Q: A glutamine on one of the target's helices meets a lysine, a phenylalanine and a tryptophan from this nanobody. The target is an addiction module antitoxin, and both chains are numbered sequentially, without an antibody numbering scheme.

Target: MPNESPLVNIDLSPESKRNLRDLAKRYRNIRSDIEPVIEQIQVGDFIGDRISGLGEEYRIYKVRVKNSNIQKGKSGGYRLIYQVESPTSVLLLTIYSKSDQEDLTANDILDIINQV

Starting nanobody: DVQLVESGGGLVQAGGSLRLSCAASGFTVGTSKMYWGRQAPGKGREWVSFIASVGGYTAYASSVKGRFTISRDNAKNTLYLQMNNLKPEDTALYYCAKIGGLFSWEPMSWGQGTQVTVSS

Structure prediction before any mutation:
Amino acid sequence: MPNESPLVNIDLSPESKRNLRDLAKRYRNIRSDIEPVIEQIQVGDFIGDRISGLGEEYRIYKVRVKNSNIQKGKSGGYRLIYQVESPTSVLLLTIYSKSDQEDLTANDILDIINQV
Amino acid sequence: DVQLVESGGGLVQAGGSLRLSCAASGFTVGTSKMYWGRQAPGKGREWVSFIASVGGYTAYASSVKGRFTISRDNAKNTLYLQMNNLKPEDTALYYCAKIGGLFSWEPMSWGQGTQVTVSS
């Protein structure tokens, strides 16, 4: 990684590892569903909506990803929450399916950050 | 067995063009995360261009953006790098690589490379 263009390293929080493992048991297409988003982040395209209310020191995004394993017409999909730590370093804070739970609040996200 | 064979390198004058090919066997290019890297004499390896496993998303190192284009031909199971407006600093051994991990940039496999030499 010695040149001017960043390749972004993505680390997974313990919650992300657990959640991804659990989701994969229920949704066999999760890898193919999230892989395009992961690849965009890895090349420095920090997609998604920046989460407000966390203070300026936290650069955190939420990305909505279609869950190809759930029934057509249902509201839902994956939510992928990640923190940009530097131009070349990202921490995946959590991933969940909206069909399994309601969206996280800013306080929920701060709690995840404090456990990292 | 995964095998990657690069070709299309050569000697070219500055401002010229070359098209590199990476013929693959043992896996499907069209569904694989792949990139081109290069290594100049006495320097470490650097990435040049990336193509996503799905959807055709591409990215380029800043030093080559606007001059190089990565593509693939799934029927031929071949990855390409079109290099235009070549500069002496593009002189390097160019290699293609396959990446298997969802979150990793570490290559699973690479080819032997094809030499590109750009004279001024």

What surrounds that glutamine?

A: Target Q42 belongs to a helical face that includes the nonpolar I34, I38 and V43 and the acidic E35 and E39. The site also takes in strand residues I10 and L12 and the target's N-terminal loop. However plausible, all structures and binding effects here are computed, not measured.

Q: Call the best design so far the reference. In the binder's CDR2, Y57 rests against target Q40 and V43. Does Y57L improve binding, or is it a liability?

A: It improves predicted binding greatly, and this variant becomes the reference. Leucine touches the same two residues, so the contacts alone don't explain the gain. A smaller aliphatic side chain may fit the helix surface more comfortably.

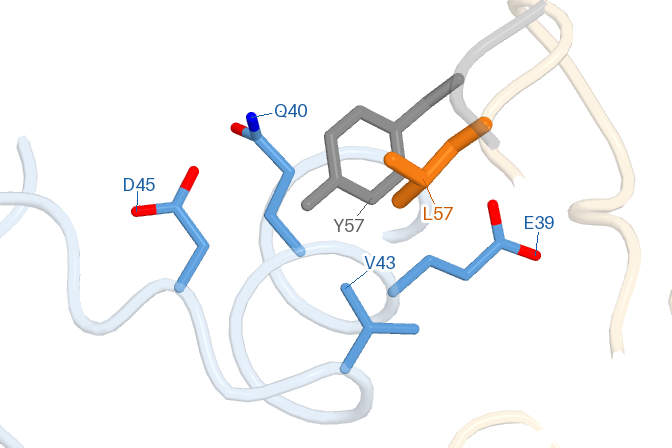
Y57L beside target E39, Q40, V43 and D45, with the old side chain gray, the new one orange and the target's residues blue. Only one of the repeated predictions is pictured each time, with dashes for its possible hydrogen bonds; a bond that most other predictions lack is treated as absent in the text.

Q: Binder L57 now covers that patch. In CDR3, the G100 backbone hydrogen-bonds to target R31, while F103 sits among target L12, L20, I38 and L92 and bonds to Q42 through its backbone. Does L57K+G100S+F103N make a better binder?

A: No, a far worse one, by prediction. The pose shifts, K57 and S100 find no lasting partners, and N103 only grazes target N9. Putting polar groups on nonpolar surfaces probably hurts, though no single edit can be blamed.

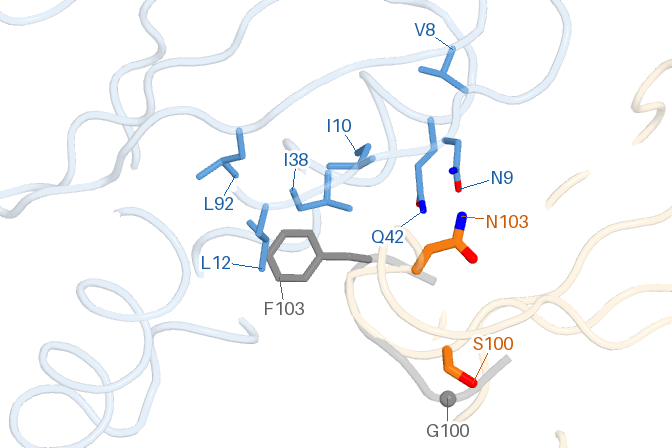
F103N and G100S, with target N9, I10, L12, I38, Q42 and L92.

Q: In CDR2, S53 hydrogen-bonds to target E35 and E39. In CDR3, S104 brushes target Q42, and W105 lies against P6 and Q42 while bonding to the V8 backbone. Is S53Y+S104A+W105L favourable for binding?

A: No, it is predicted to be unfavourable. A104 still brushes Q42, and L105 lies along target L7, V8, N9 and Q42. Y53 leans on E35 and keeps its backbone bond to E39, but the side-chain bonds from positions 53 and 105 disappear, which may account for the decline.

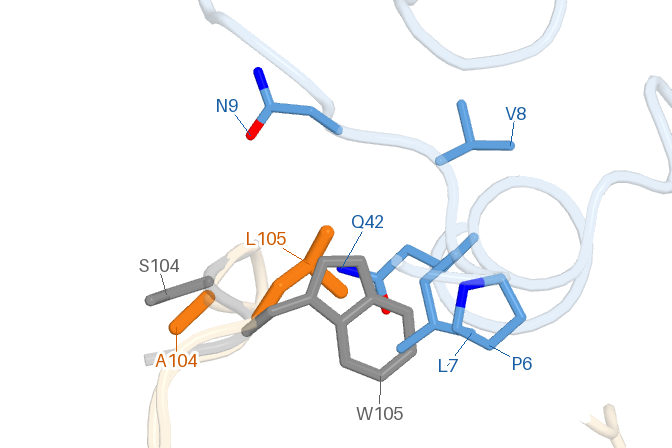
W105L and S104A, with target P6, L7, V8, N9 and Q42.

Q: Next to that serine, binder V54 touches target P36. True or false: with S53P+V54T+W105N, the binder no longer binds as well as the reference.

A: False; modelled binding is about the same, and the reference stays. P53 rests on target E39 without serine's hydrogen bonds, and G100 loses its bond to R31. However, T54 bonds to E39, N105 to the L7 and V8 backbone, and the S104 backbone to Q42. Gains and losses plausibly cancel.

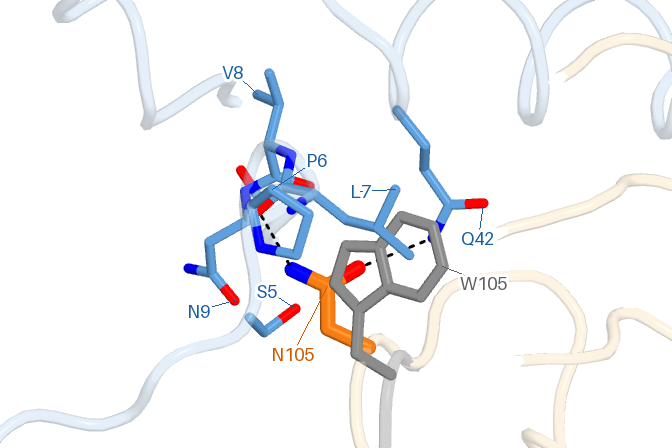
W105N beside target S5 through N9 and Q42.

Q: Back at binder L57, which lies on target Q40 and V43, does the L57S variant retain less affinity than the reference?

A: Yes, it retains less predicted affinity. Serine makes no persistent contact, probably because it is too short and polar to cover V43.

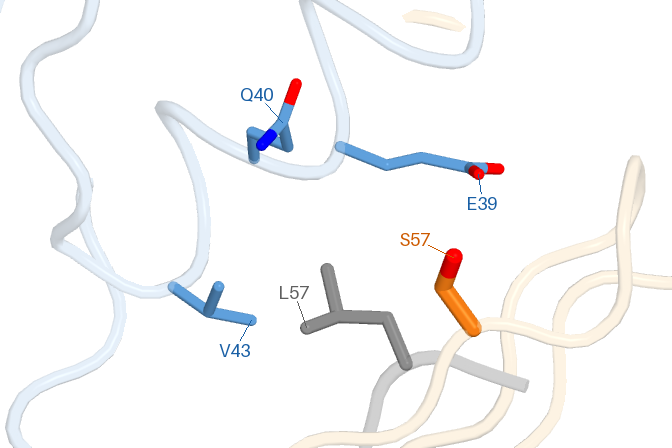
L57S beside target E39, Q40 and V43.

Q: If we swap in L57G at that same patch, does the binder hold onto the target any differently?

A: Yes, its computed hold is far weaker. Glycine also leaves the patch uncovered. The contacts don't explain why it costs more than serine, but extra flexibility in CDR2 could contribute.

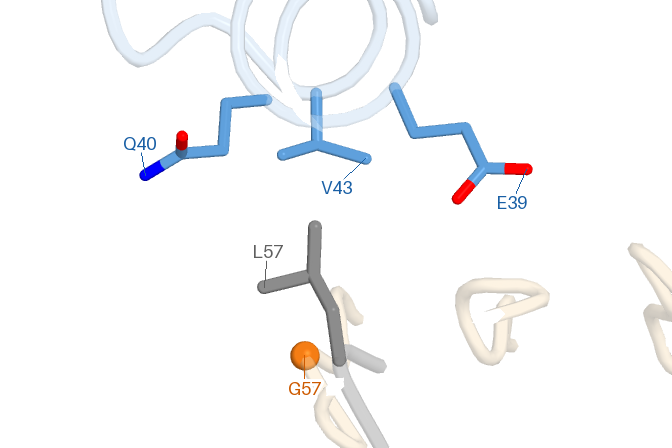
L57G beside target E39, Q40 and V43.

Q: Binder G100 bonds to target R31, F103 occupies the nonpolar pocket around L12 and I38, and S104 skims Q42. Does G100F+F103W+S104T improve binding, or is it a liability?

A: It's a predicted liability. F100 keeps the backbone bond, W103 additionally reaches target I10 and I34, and T104 makes only glancing contacts. Binder W105 loses both its V8 bond and its Q42 contact, suggesting that the added bulk disturbs the loop.

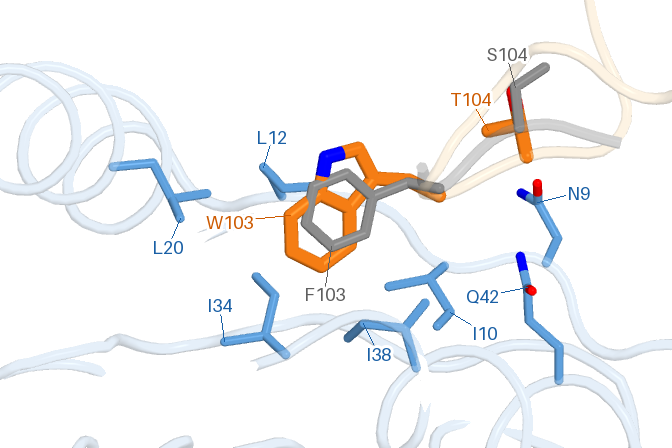
F103W and S104T, with target I10, L12, L20, I34, I38 and Q42.

Q: Does F103W alone, in that same pocket, make a better binder?

A: No, it is expected to make a worse one. Tryptophan again adds target I10 and I34, and new backbone bonds link it to I10 and binder L102 to target Q42. Those additions don't explain a loss. Perhaps the pocket suits phenylalanine and admits the larger ring only with strain.

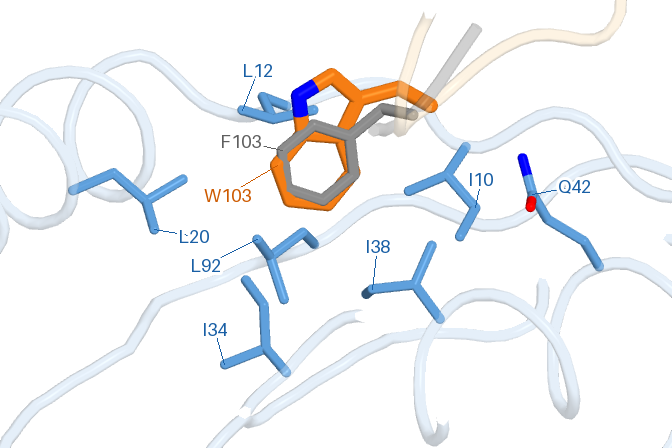
F103W among target I10, L12, L20, I34, I38 and L92.

Q: In CDR1, K33 lies against target E39 and bonds to Q42. In CDR3, L102 nestles among target R31, I34, E35 and I38, while W105 contacts P6, V8 and Q42. Is K33R+L102F+W105N a favourable change?

A: No, the prediction is strongly unfavourable. R33 and F102 keep their predecessors' partners, and N105 bonds to target L7, V8 and Q42. Binder W47 loses L7, and G100 loses R31. Since W105N also appears in a neutral variant, crowding at 33 or 102 is a reasonable suspicion, though the contacts don't establish it.

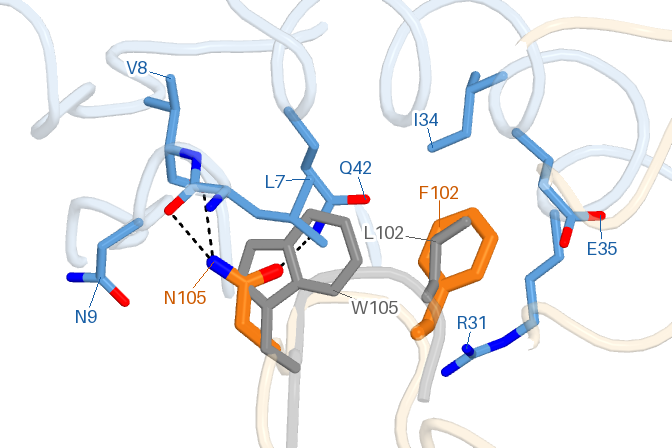
L102F and W105N, with target L7, V8, R31, I34, E35 and Q42.

Q: In CDR2, F50 touches target V43 and S53 bonds to E35 and E39, while binder L102 sits against the same helical face. True or false: with F50L+S53D+L102W, the binder no longer binds as well as the reference.

A: True, predicted binding is far poorer. No reliable arrangement of the complex emerges, so there are no contacts to read. Aspartate could be repelled by the two glutamates, and tryptophan could be too large at 102.

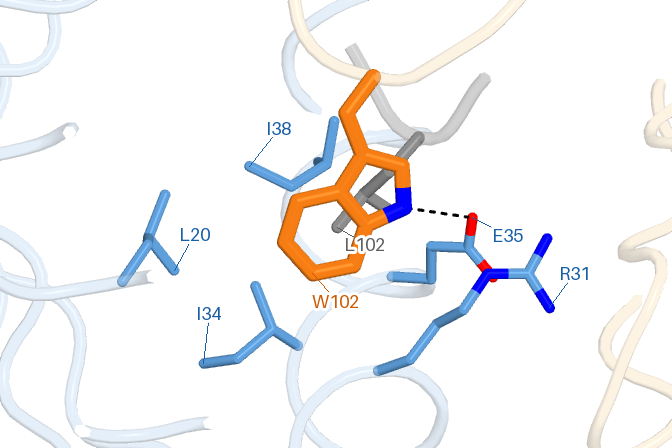
L102W with target L20, R31, I34, E35 and I38.

Q: Take binder S53 at those glutamates, G100 at target R31 and F103 in its pocket. Does S53L+G100R+F103W retain less affinity than the reference?

A: Yes, far less is expected, and the binder cannot be placed with confidence. F103W is already unfavourable alone. Leucine also lacks serine's hydroxyl, and arginine may bring unwelcome positive charge near R31.

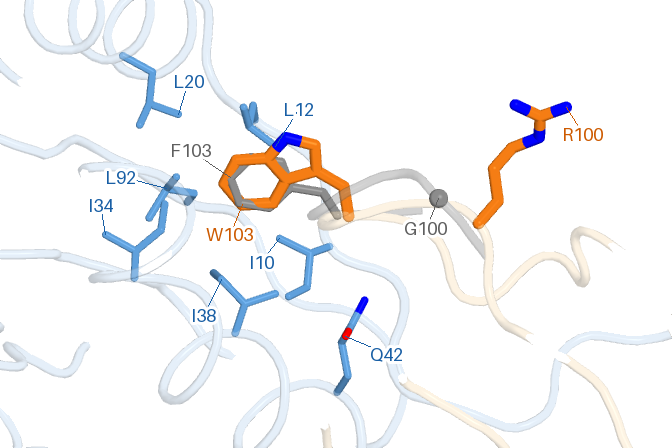
F103W and G100R, with target I10, L12, L20, I34, I38 and L92.

Q: In CDR2, A52 touches target E39. Binder S104 grazes target Q42, and W105 spans P6, V8 and Q42. With A52P+S104H+W105V, does the binder hold on any differently?

A: Yes, its modelled grip weakens. P52 still touches E39, the H104 backbone bonds to Q42, and V105 meets target L7, N9 and Q42. The bonds to target V8 and R31 go, as does binder L57's contact with Q40. These losses may outweigh the gains, but the edits cannot be separated.

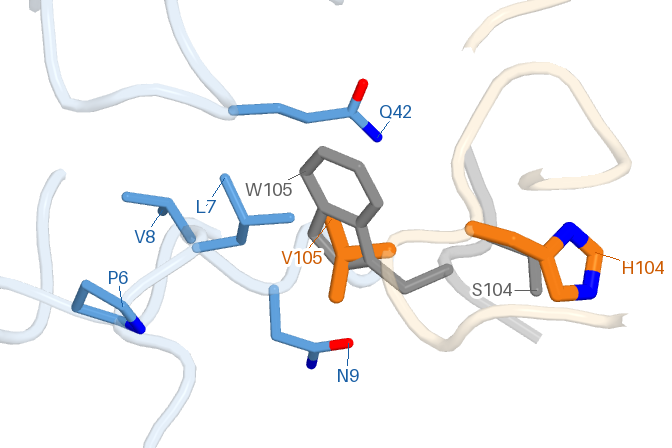
W105V and S104H, with target P6, L7, V8, N9 and Q42.

Q: Binder V54 rests on target P36, W105 has those same partners, and M108 in CDR3 has no stable contact. Does V54T+W105N+M108D improve binding, or is it a liability?

A: It improves predicted binding, and all three edits enter the reference. N105 bonds to target S5 and the L7 backbone, T54 just brushes E39, and D108 has no steady partner. Binder F50 takes over the L7 contact from W47, S104 gains a backbone bond to Q42, and G100 loses R31. The neutral variant shares V54T+W105N, so keeping S53 or adding D108 may make the difference.

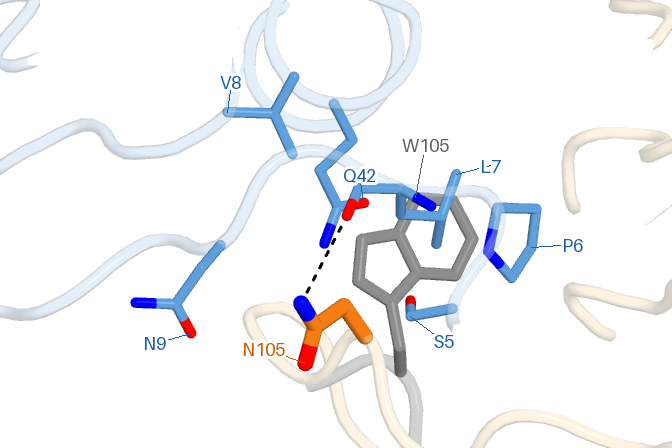
W105N with target S5, P6, L7, V8, N9 and Q42.

Q: Binder K33 and A52 both touch target E39, K33 also bonds to Q42, and P107 in CDR3 meets target P2. Does K33R+A52Y+P107W make a better binder?

A: No, a much worse one is predicted, with no trustworthy pose. All three side chains grow, so crowding is plausible. K33R now features in two large declines, but always with other edits.

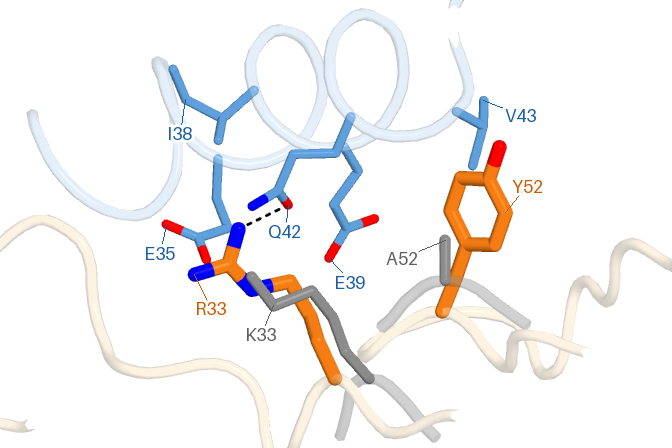
K33R and A52Y, with target E35, I38, E39, Q42 and V43.

Q: In CDR1, Y35 lightly touches target P2 and E4. Binder L57 covers target E39, Q40 and V43, and N105 bonds to S5 and L7. Is Y35I+L57P+N105I favourable?

A: Yes, it is computed to be favourable and becomes the reference. I35 only skims target M1, P57 keeps leucine's partners, and I105 trades hydrogen bonds for packing along target L7, V8, N9 and Q42. In the binder's framework, E46 gains target N3, and W47 gains M1 and N3. A stiffer CDR2 and broader contact with the target's N-terminus may both help, though no edit is isolated.

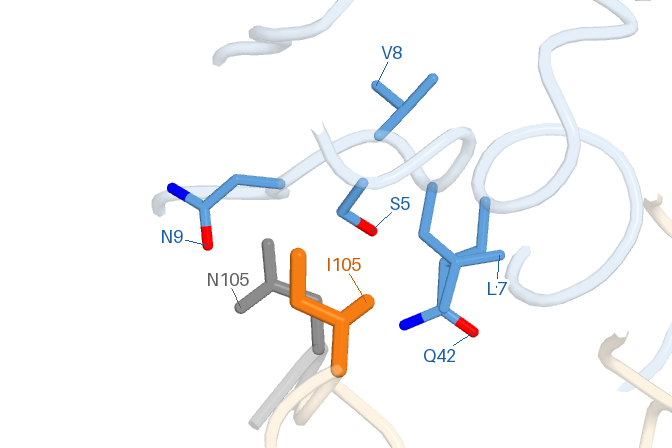
N105I beside target S5, L7, V8, N9 and Q42.

Q: Binder P107 now scarcely reaches target M1. True or false: with P107M, the binder no longer binds as well as the reference.

A: True, it is predicted to bind less well. M107 finds no lasting partner. Binder R45 gains a backbone bond to target N3, but W47 loses M1 and N3, and L102 loses its bond to Q42. Proline probably matters by shaping CDR3.

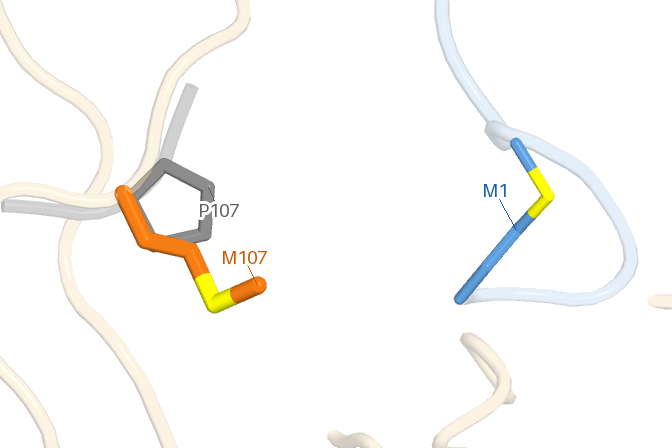
P107M with target M1.

Q: Binder F50 lies against both target L7 and V43. Does the F50L variant retain less affinity than the reference?

A: Yes, its predicted affinity is much lower. Leucine keeps L7 but loses V43, and binder K33, E46 and W47 lose contacts with target Q42, N3 and M1, respectively. The ring seems to bridge the target's loop and helix in a way leucine cannot.

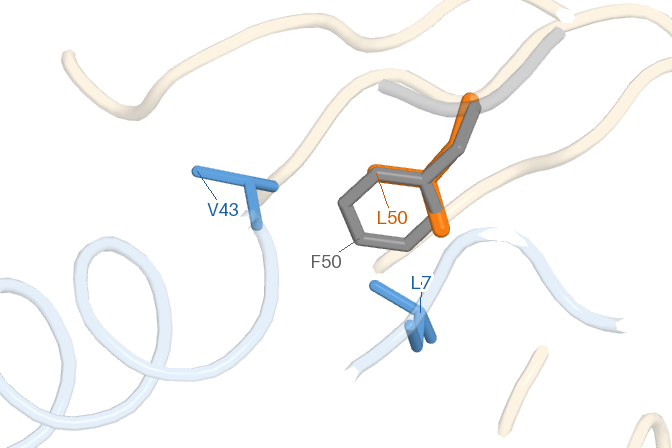
F50L with target L7 and V43.

Q: Binder F103 sits among target I10, L12, L20 and I38, S104 brushes Q42, and I105 lines L7 through N9 and Q42. With F103A+S104M+I105F, does the binder hold on any differently?

A: Yes, its expected hold is far weaker, and its placement is uncertain. Alanine would leave the pocket largely empty, a likely cause, though its two enlarged neighbours may contribute.

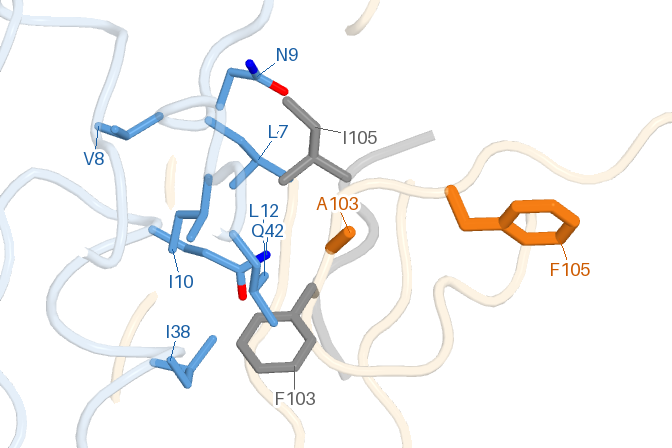
F103A and I105F, with target L7, V8, N9, I10, L12, I38 and Q42.

Q: Which design comes out best overall?

A: The one carrying Y35I+V54T+Y57P+W105I+M108D relative to the start. It is predicted to bind far better than the starting nanobody, with a confidently modelled interface.

Its sequence: DVQLVESGGGLVQAGGSLRLSCAASGFTVGTSKMIWGRQAPGKGREWVSFIASTGGPTAYASSVKGRFTISRDNAKNTLYLQMNNLKPEDTALYYCAKIGGLFSIEPDSWGQGTQVTVSS

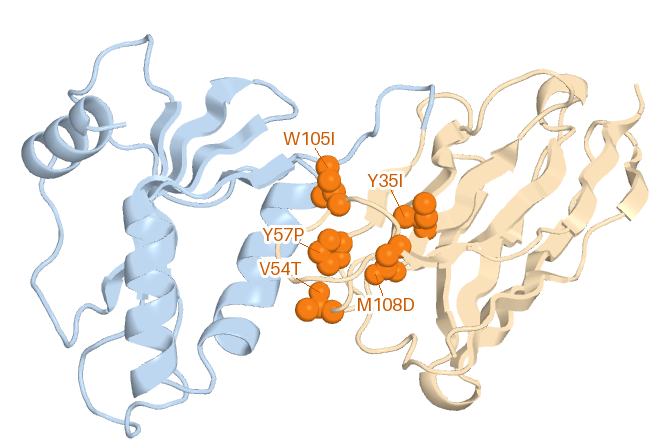
The whole final complex, with the target pale blue, the binder pale orange and side chains that differ from the start as orange spheres.

Q: What does this target want from a binder?

A: The predictions favour nonpolar side chains of well-matched size. Single edits support phenylalanine at binder position 50, bridging target L7 and V43, phenylalanine over tryptophan in the pocket at 103, and proline at 107. Position 57 does best with a compact nonpolar residue on target V43: leucine, or proline alongside other edits.

With less certainty, they favour keeping binder L102 against the helix, K33 bonded to target Q42, and the small A52 and S53 beside the glutamates. Position 105 is more adaptable, since both hydrogen-bonding asparagine and nonpolar isoleucine appear in improved variants.

They disfavour leucine at 50, serine or glycine at 57, and methionine at 107. Variants that shrink or enlarge 103, or enlarge 33 or 102, also fare worse, although most of that evidence comes from combined edits.